Changes to a minibinder against a FecR domain-containing protein

The target was a FecR domain-containing protein from Pseudomonadota.

Target sequence, possibly a single domain: MLKLLALAALAAPCGVIGYRTTPWRSWVADERTAVGERREIQLPDGTQVVLNTASALDLAFDEQRRLLRLHAGEIQVSTAVDASGRPFWVQTREGLVRPVGTRFTVRQREGLTQVAVQSGAVELKPVGAPSATLLGAGYQSEFDDLRMGEVRPLQPGADDWVRGVLRAEGLTLGAFIEELGRYRPGVLRCDPAVAGLRISGAFQLADTDQVLESLARTLPVDIHYRTRYWVTLAPRA

Starting minibinder sequence: HKTVKEIIKERLEGMGGETPAFIFQFPKEDLEEAKEILKKIFKKLEEEGIADELELGKSIIIKFSQDAEKVKEKMKEILKEL

Predicted starting complex, target first:
Amino acid sequence: MLKLLALAALAAPCGVIGYRTTPWRSWVADERTAVGERREIQLPDGTQVVLNTASALDLAFDEQRRLLRLHAGEIQVSTAVDASGRPFWVQTREGLVRPVGTRFTVRQREGLTQVAVQSGAVELKPVGAPSATLLGAGYQSEFDDLRMGEVRPLQPGADDWVRGVLRAEGLTLGAFIEELGRYRPGVLRCDPAVAGLRISGAFQLADTDQVLESLARTLPVDIHYRTRYWVTLAPRA
Amino acid sequence: HKTVKEIIKERLEGMGGETPAFIFQFPKEDLEEAKEILKKIFKKLEEEGIADELELGKSIIIKFSQDAEKVKEKMKEILKEL
Repeated sequence: MLKLLALAALAAPCGVIGYRTTPWRSWVADERTAVGERREIQLPDGTQVVLNTASALDLAFDEQRRLLRLHAGEIQVSTAVDASGRPFWVQTREGLVRPVGTRFTVRQREGLTQVAVQSGAVELKPVGAPSATLLGAGYQSEFDDLRMGEVRPLQPGADDWVRGVLRAEGLTLGAFIEELGRYRPGVLRCDPAVAGLRISGAFQLADTDQVLESLARTLPVDIHYRTRYWVTLAPRA
Repeated sequence: HKTVKEIIKERLEGMGGETPAFIFQFPKEDLEEAKEILKKIFKKLEEEGIADELELGKSIIIKFSQDAEKVKEKMKEILKEL
């Protein structure tokens, strides 16, 4: 009886002191999206993250840092001000992205990390590079494990996918079909004979079959559903 | 939150490259409002001789008769009045 009360008394004060004097210091989560899924999450610091199609993201916050590990897919991050001043990192296979009060996108591709900055700035550090490079708002670039590529102006509507929209402005059909294919299961192919055709529009990602139908109404192409999961665009017969 | 009208203006203002047609898709709840707004815009484009056809269906499609630079230039003028 007395020993149990003593243990309870000791545990209760320690819990209260720990709660009041030690902030909540670590948080870990796994986030995975299916093909065609988009998910918005809010992190413990108030940072907003939107995961695009087929993304895999691990999240690890501790007393020293706010860390996101992007293994596959694409995210948009809108960082919050951290009361403790902890740095924010996005880690990819090719290196690190370090924002300072920014909104930006990161996409993990085969051997490449693509970054676009909507507001603020980010530092890019390939694993094999001697130093980080700054990328400002209104620009995008990419890096492999050694170096950063060319800096280019941000494409209009590049983050429209956050609102379920895929924008194209004079884009080649080949490039458009490659991008659209990210949002549906199976194989989506464009015959080289029509890959150079140009398309402009703002498309709803919720119905990729309707997107394909609209292409057939505007371009001299046929849509061939070889199976439900094998679709080819070809010259109109 | 942007209105359907503001969204249409942004999409048209951002238009670039060679663009013989522009395809608009909207969520079901916005589609009828978008059709009405795009009818008004198309009427002005047609009066200026830069758009030939408007299709109103699940997708809204504007087909242009002019090259991208002329369309872009006239579009800026039309959208200022909206």

All structures and outcomes here were predicted by a model, and none was checked by experiment.

The first candidate made K58N and D67E in the starting design, the initial baseline. Both were in binder loops: Lys58 lay against target Gln210, while Asp67 had no lasting contact. Our model estimated that the pair diminished binding. Asn58 made a backbone hydrogen bond to Gln210, and binder Gln25 also settled against that residue. Losing the long lysine side chain may have mattered, but this candidate could not separate the changes.

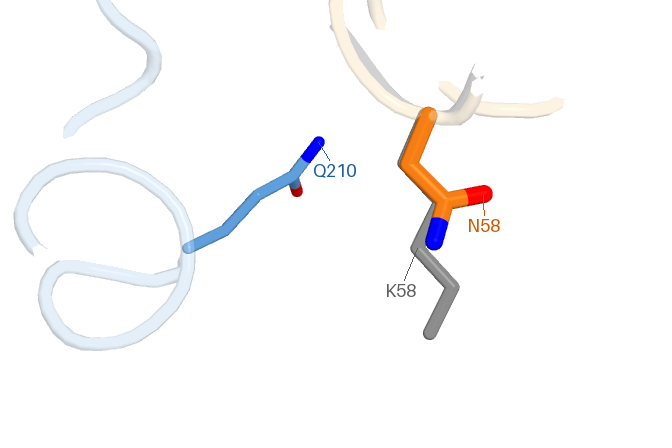
K58N beside target Gln210, with the old side chain gray, the new one orange and target residues blue. Throughout, dashed lines are the polar contacts of just the one model drawn; the text goes by what most predictions agree on, which may be fewer bonds.

The next candidate paired K58N with E32K. Binder Glu32, in the second helix, had no regular target partner, whereas Lys58 touched target Gln210. From what the model said, the combination likely diminished binding. Lys32 stayed out of the interface, and the contacts around Gln210 shifted as before, casting suspicion on the shared K58N.

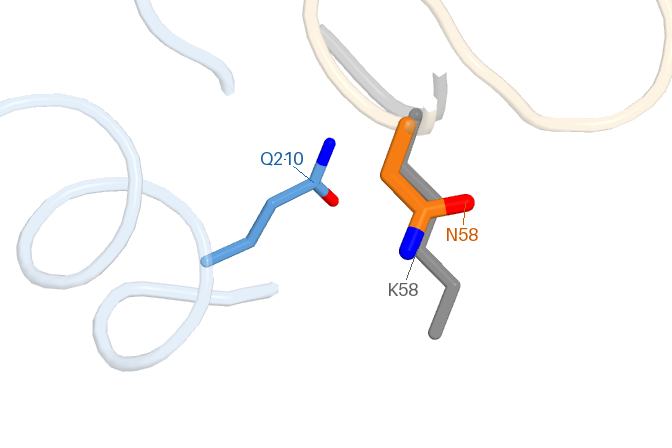
K58N in the candidate containing E32K, with target Gln210.

E18N and I61Y altered a binder loop glutamate with no stable contact and a third-strand isoleucine resting on target Thr218. Together they made predicted binding much weaker. Tyr61 spread across target Ser214, Arg217 and Thr218, and Asn18 grazed target Gly170 and Arg198. Some contacts appeared elsewhere, but binder Thr19 lost its hydrogen bond to target Ser200, and binder Phe22 and Ile23 came away from target Gly201 and Ile199, respectively. The bulky tyrosine may have pushed the neighboring strand out of place, though E18N could have contributed.

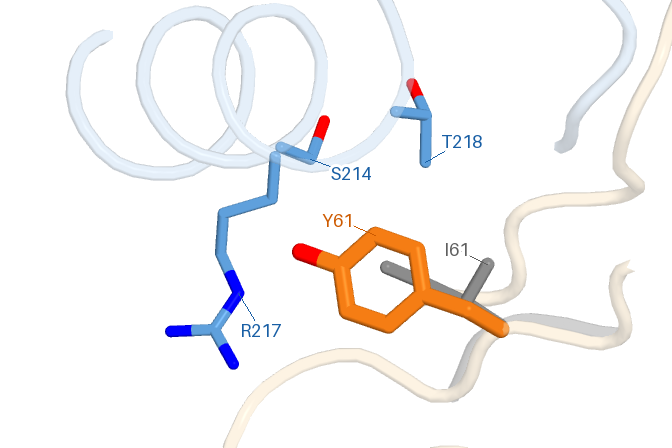
I61Y with target Ser214, Arg217 and Thr218.

K58N was then tried alone, replacing the lysine that leaned on target Gln210. Our model estimated that it diminished binding. Asn58 again traded packing for a backbone hydrogen bond, suggesting that the shorter side chain covered Gln210 less well. This change could account for both earlier losses that included it.

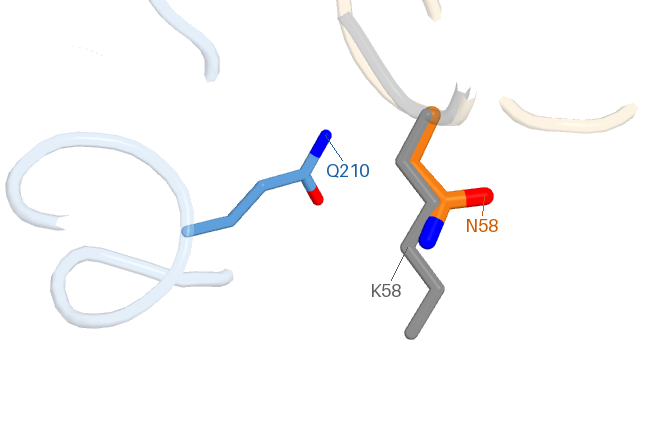
K58N alone, with target Gln210.

F26E put a carboxylate in place of a binder loop phenylalanine that only brushed target Gln204. According to the model, it likely diminished binding greatly. The binder adopted a different pose, with Glu26 touching and hydrogen bonding to target Tyr139. The hydrophobic ring may have supported the binder's own shape, a job that a charged group would do poorly.

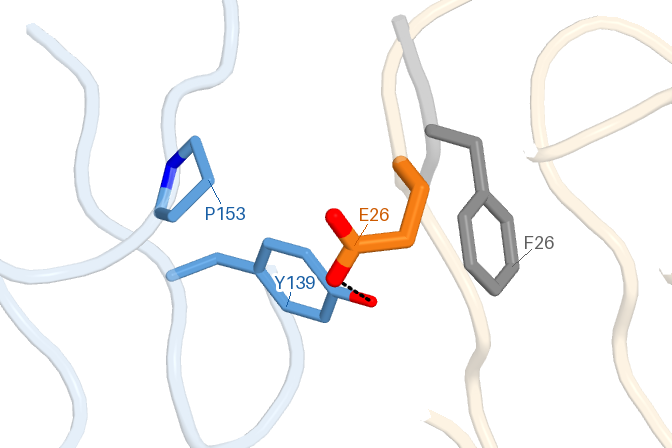
F26E with target Tyr139 and Pro153, the old binder superimposed on the new pose.

T19V changed a binder loop threonine that sat against target Ser200 and hydrogen bonded to it. Predicted binding was about the same, and the change was not kept. Valine, similar in shape but lacking the hydroxyl, retained the packing without the bond, so that bond probably added little.

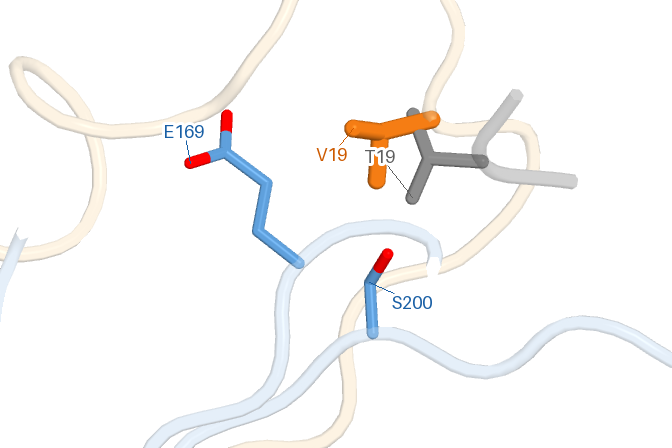
T19V with target Glu169 and Ser200.

F22M replaced the ring in the binder's first strand that covered target Ser200 and Gly201. Our model estimated that it diminished binding. Met22 reached the same residues, and binder Ala21 gained contact with target Thr218. Glycine leaves its backbone exposed, and a flat, rigid ring probably suited that surface better than a flexible chain.

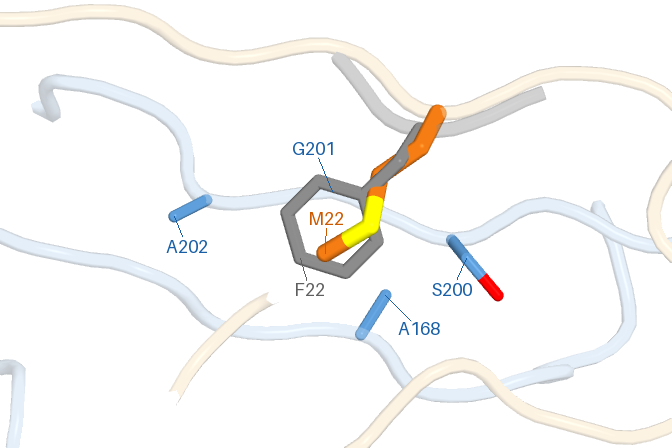
F22M with target Ala168, Ser200, Gly201 and Ala202.

G16L and P27Q both fell in binder loops, where Gly16 skimmed target Glu169 and Pro27 rested on target Gln204. From what the model said, the pair likely diminished binding. Leu16 made a backbone hydrogen bond to Glu169, but Gln27 scarcely reached Gln204. Losing proline's packing and rigidity was a plausible cause, though neither change was tested alone.

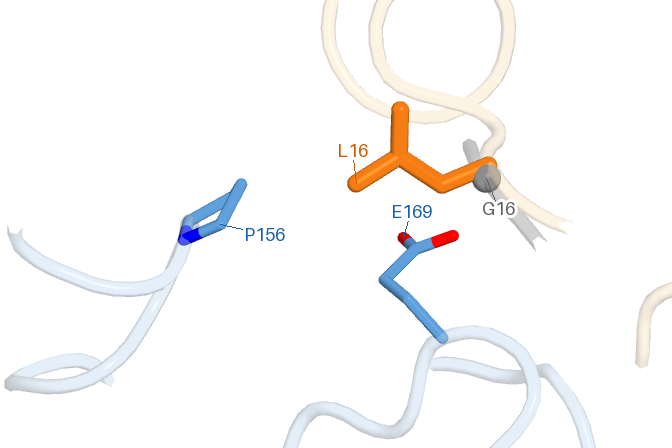
G16L with target Pro156 and Glu169.

F22N and I23P changed neighbors in the binder's first strand. Phe22 covered target Ser200 and Gly201, while Ile23 nestled among target Ile199, Phe203, Ser214 and Thr218 and paired its backbone with target Ser200 and Ala202. The changes made predicted binding far weaker. The model could no longer place the binder reliably. Proline lacks the amide hydrogen needed for strand pairing and probably disrupted it, although removing the ring may also have hurt.

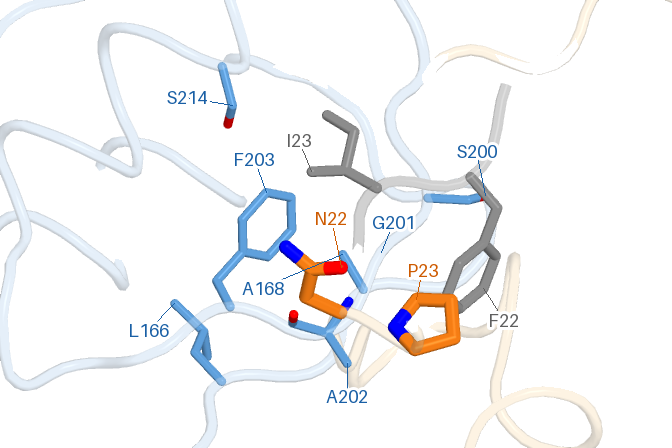
F22N and I23P superimposed on the earlier pose, with target residues including Ser200, Gly201, Ala202 and Phe203.

G16R and F22Y came next, at the loop glycine near target Glu169 and the strand phenylalanine over target Ser200 and Gly201. Our model estimated that the pair boosted binding, and this candidate became the baseline. Tyr22 kept the ring's contacts and also touched and hydrogen bonded to Glu169. Arg16 lay against target Pro156 and made a backbone hydrogen bond to Glu169. Engaging that glutamate while preserving the aromatic packing probably helped, but the credit could not be divided.

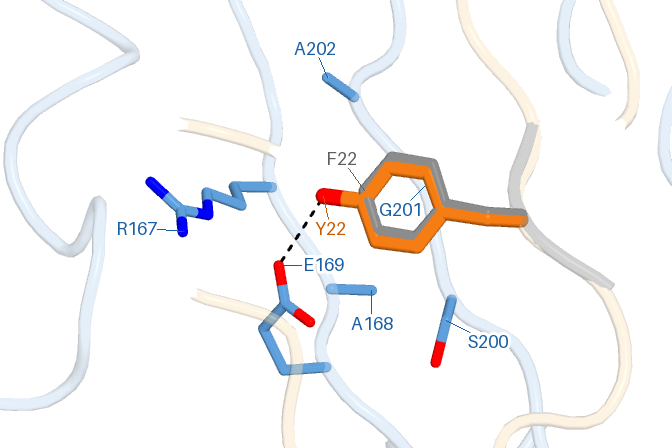
F22Y with target residues including Glu169, Ser200 and Gly201.

R11Y replaced an arginine in the binder's first helix that touched target Ala202. It made predicted binding stronger and joined G16R and F22Y in the baseline. Tyr11 fitted against target Val165, Arg167 and Ala202, with a backbone hydrogen bond to Arg167. Binder Glu10 gained a salt bridge to target Arg163, and binder Lys58 gained packing with target Gln210, although binder Lys2 now sat near the like-charged Arg163. The ring probably filled this patch better while removing a positive charge from beside the target's arginines.

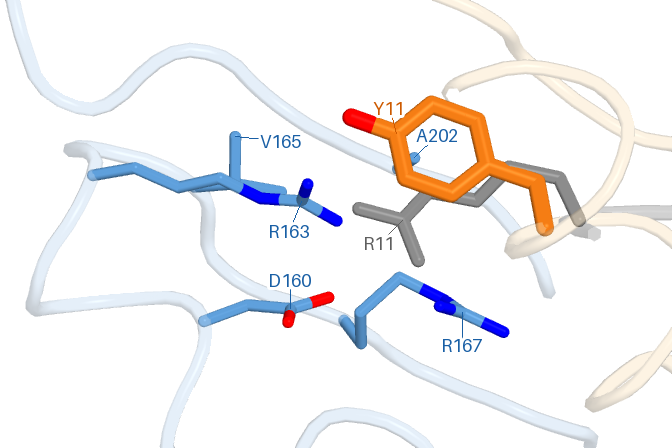
R11Y with target Asp160, Arg163, Val165, Arg167 and Ala202.

G17Q and F24Y changed a binder loop glycine with no lasting contact and a first-strand phenylalanine that just reached target Ala202. From what the model said, they likely diminished binding. Tyr24 settled onto target Gly201 and Ala202, Gln17 found no partner, and binder Glu10 gained a salt bridge to target Arg167. However, binder Tyr11 left target Val165, and binder Arg16 lost both target Pro156 and its backbone bond to target Glu169. Those losses, from either change, may have outweighed the gains.

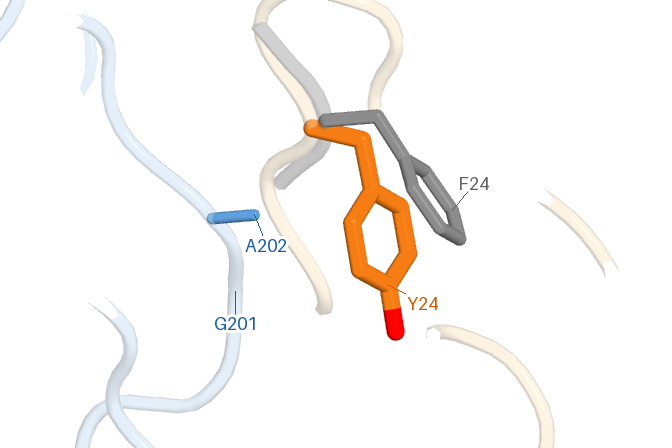
F24Y with target Gly201 and Ala202.

Y11M and A21Q replaced the helix tyrosine lying on target Val165, Arg167 and Ala202 and a first-strand alanine that grazed target Ser200. They made predicted binding much weaker. Met11 kept the backbone bond to Arg167 but packed only against Ala202. Gln21 hydrogen bonded to the backbone of target Thr218, while binder Tyr22 slipped off target Gly201. Losing the broad Tyr11 ring probably hurt, though A21Q may have shared the blame.

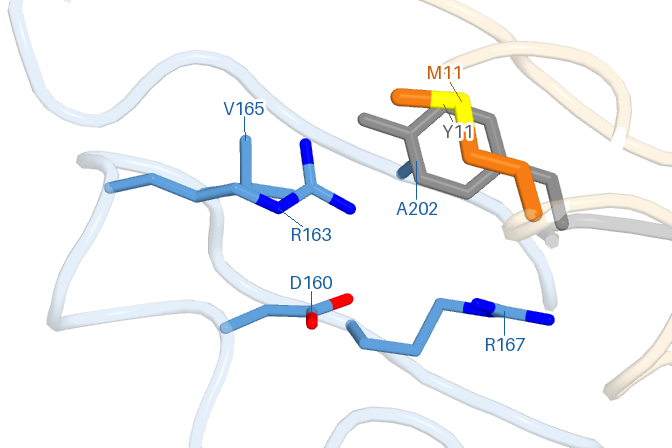
Y11M with target Asp160, Arg163, Val165, Arg167 and Ala202.

M15K changed a binder loop methionine in light contact with target Arg167 and Glu169. Our model estimated that it sharply diminished binding. Lys15 held no stable contact, binder Tyr11 lost its packing with Arg167, and binder Arg16 lost target Pro156 and the backbone bond to Glu169. Methionine may have held the loop in shape, whereas a positive charge near Arg167 could have unsettled it.

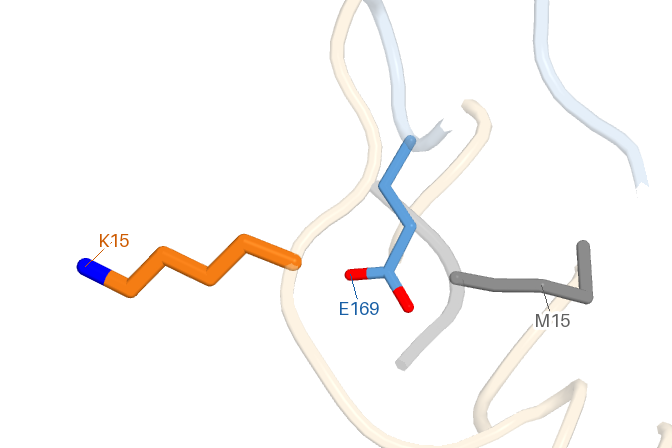
M15K with target Glu169, the old binder superimposed on the new pose.

D67E alone lengthened an acidic binder loop residue with no regular target partner. According to the model, it likely had no appreciable effect on binding, and it was not kept. Glu67 also stayed clear of the target. Binder Tyr11 shifted from target Val165 to target Arg163, which lost both its salt bridge with binder Glu10 and its closeness to binder Lys2. These shifts may have canceled out.

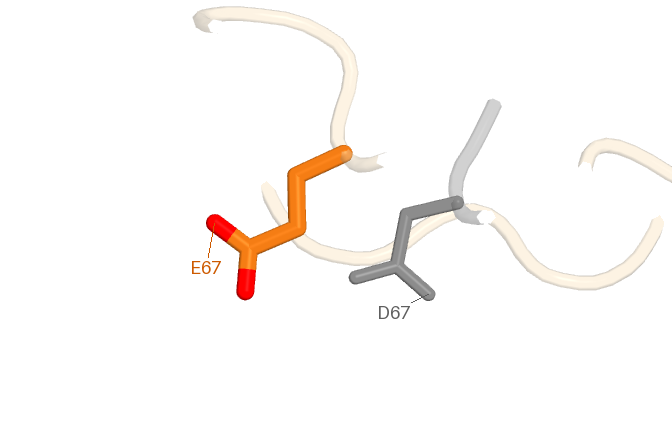
D67E, with no target residue near enough to draw.

E10Y replaced the binder's first-helix glutamate that formed a salt bridge with target Arg163. It made predicted binding weaker. Tyr10 touched target Asp160, Arg163 and Arg167, with a hydrogen bond to Asp160 and a backbone bond to Arg167. Binder Tyr11 gained a hydrogen bond to target Gln204 but stopped packing against Arg167. Binder Arg16 left target Pro156 and exchanged its backbone bond to target Glu169 for a salt bridge. The new contacts apparently did not repay the loss of Glu10's charge and the disturbance to its neighbors.

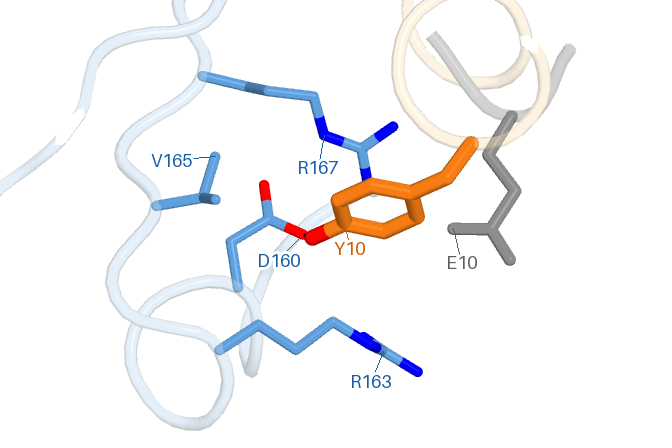
E10Y with target Asp160, Arg163, Val165 and Arg167.

The best design overall carried R11Y, G16R and F22Y. It was predicted to bind far better than the starting design, and its interface was modeled with confidence.

Final sequence: HKTVKEIIKEYLEGMRGETPAYIFQFPKEDLEEAKEILKKIFKKLEEEGIADELELGKSIIIKFSQDAEKVKEKMKEILKEL

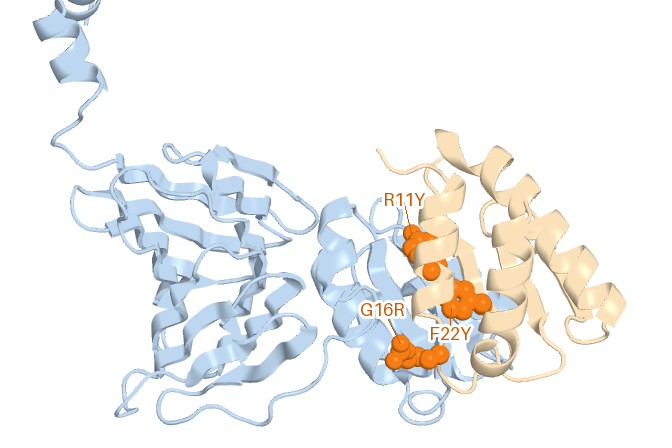
The final complex, with the target pale blue, the binder pale orange and side chains that differ from the start as orange spheres.

The predictions favored a binder whose first strand paired with the target from Ser200 to Gln204, using hydrophobic Ile23 to reach target Ile199 and Phe203 and polar Gln25 to hydrogen bond to the target backbone. They favored aromatic rings nearby: binder Tyr11 against target Val165, Arg167 and Ala202, and binder Tyr22 over target Gly201, where it engaged target Glu169 together with binder Arg16. On the binder, acidic Glu10, nonpolar Met15 and Phe26, and the long side chain of Lys58 each fared better than the replacement tried, while position 19 accepted threonine or valine. Evidence for keeping binder Pro27 and Ile61 came only from paired changes.

The predictions argued against proline in the binder's pairing strand, lysine at position 15, glutamate at position 26, and larger side chains that added contacts while displacing existing ones.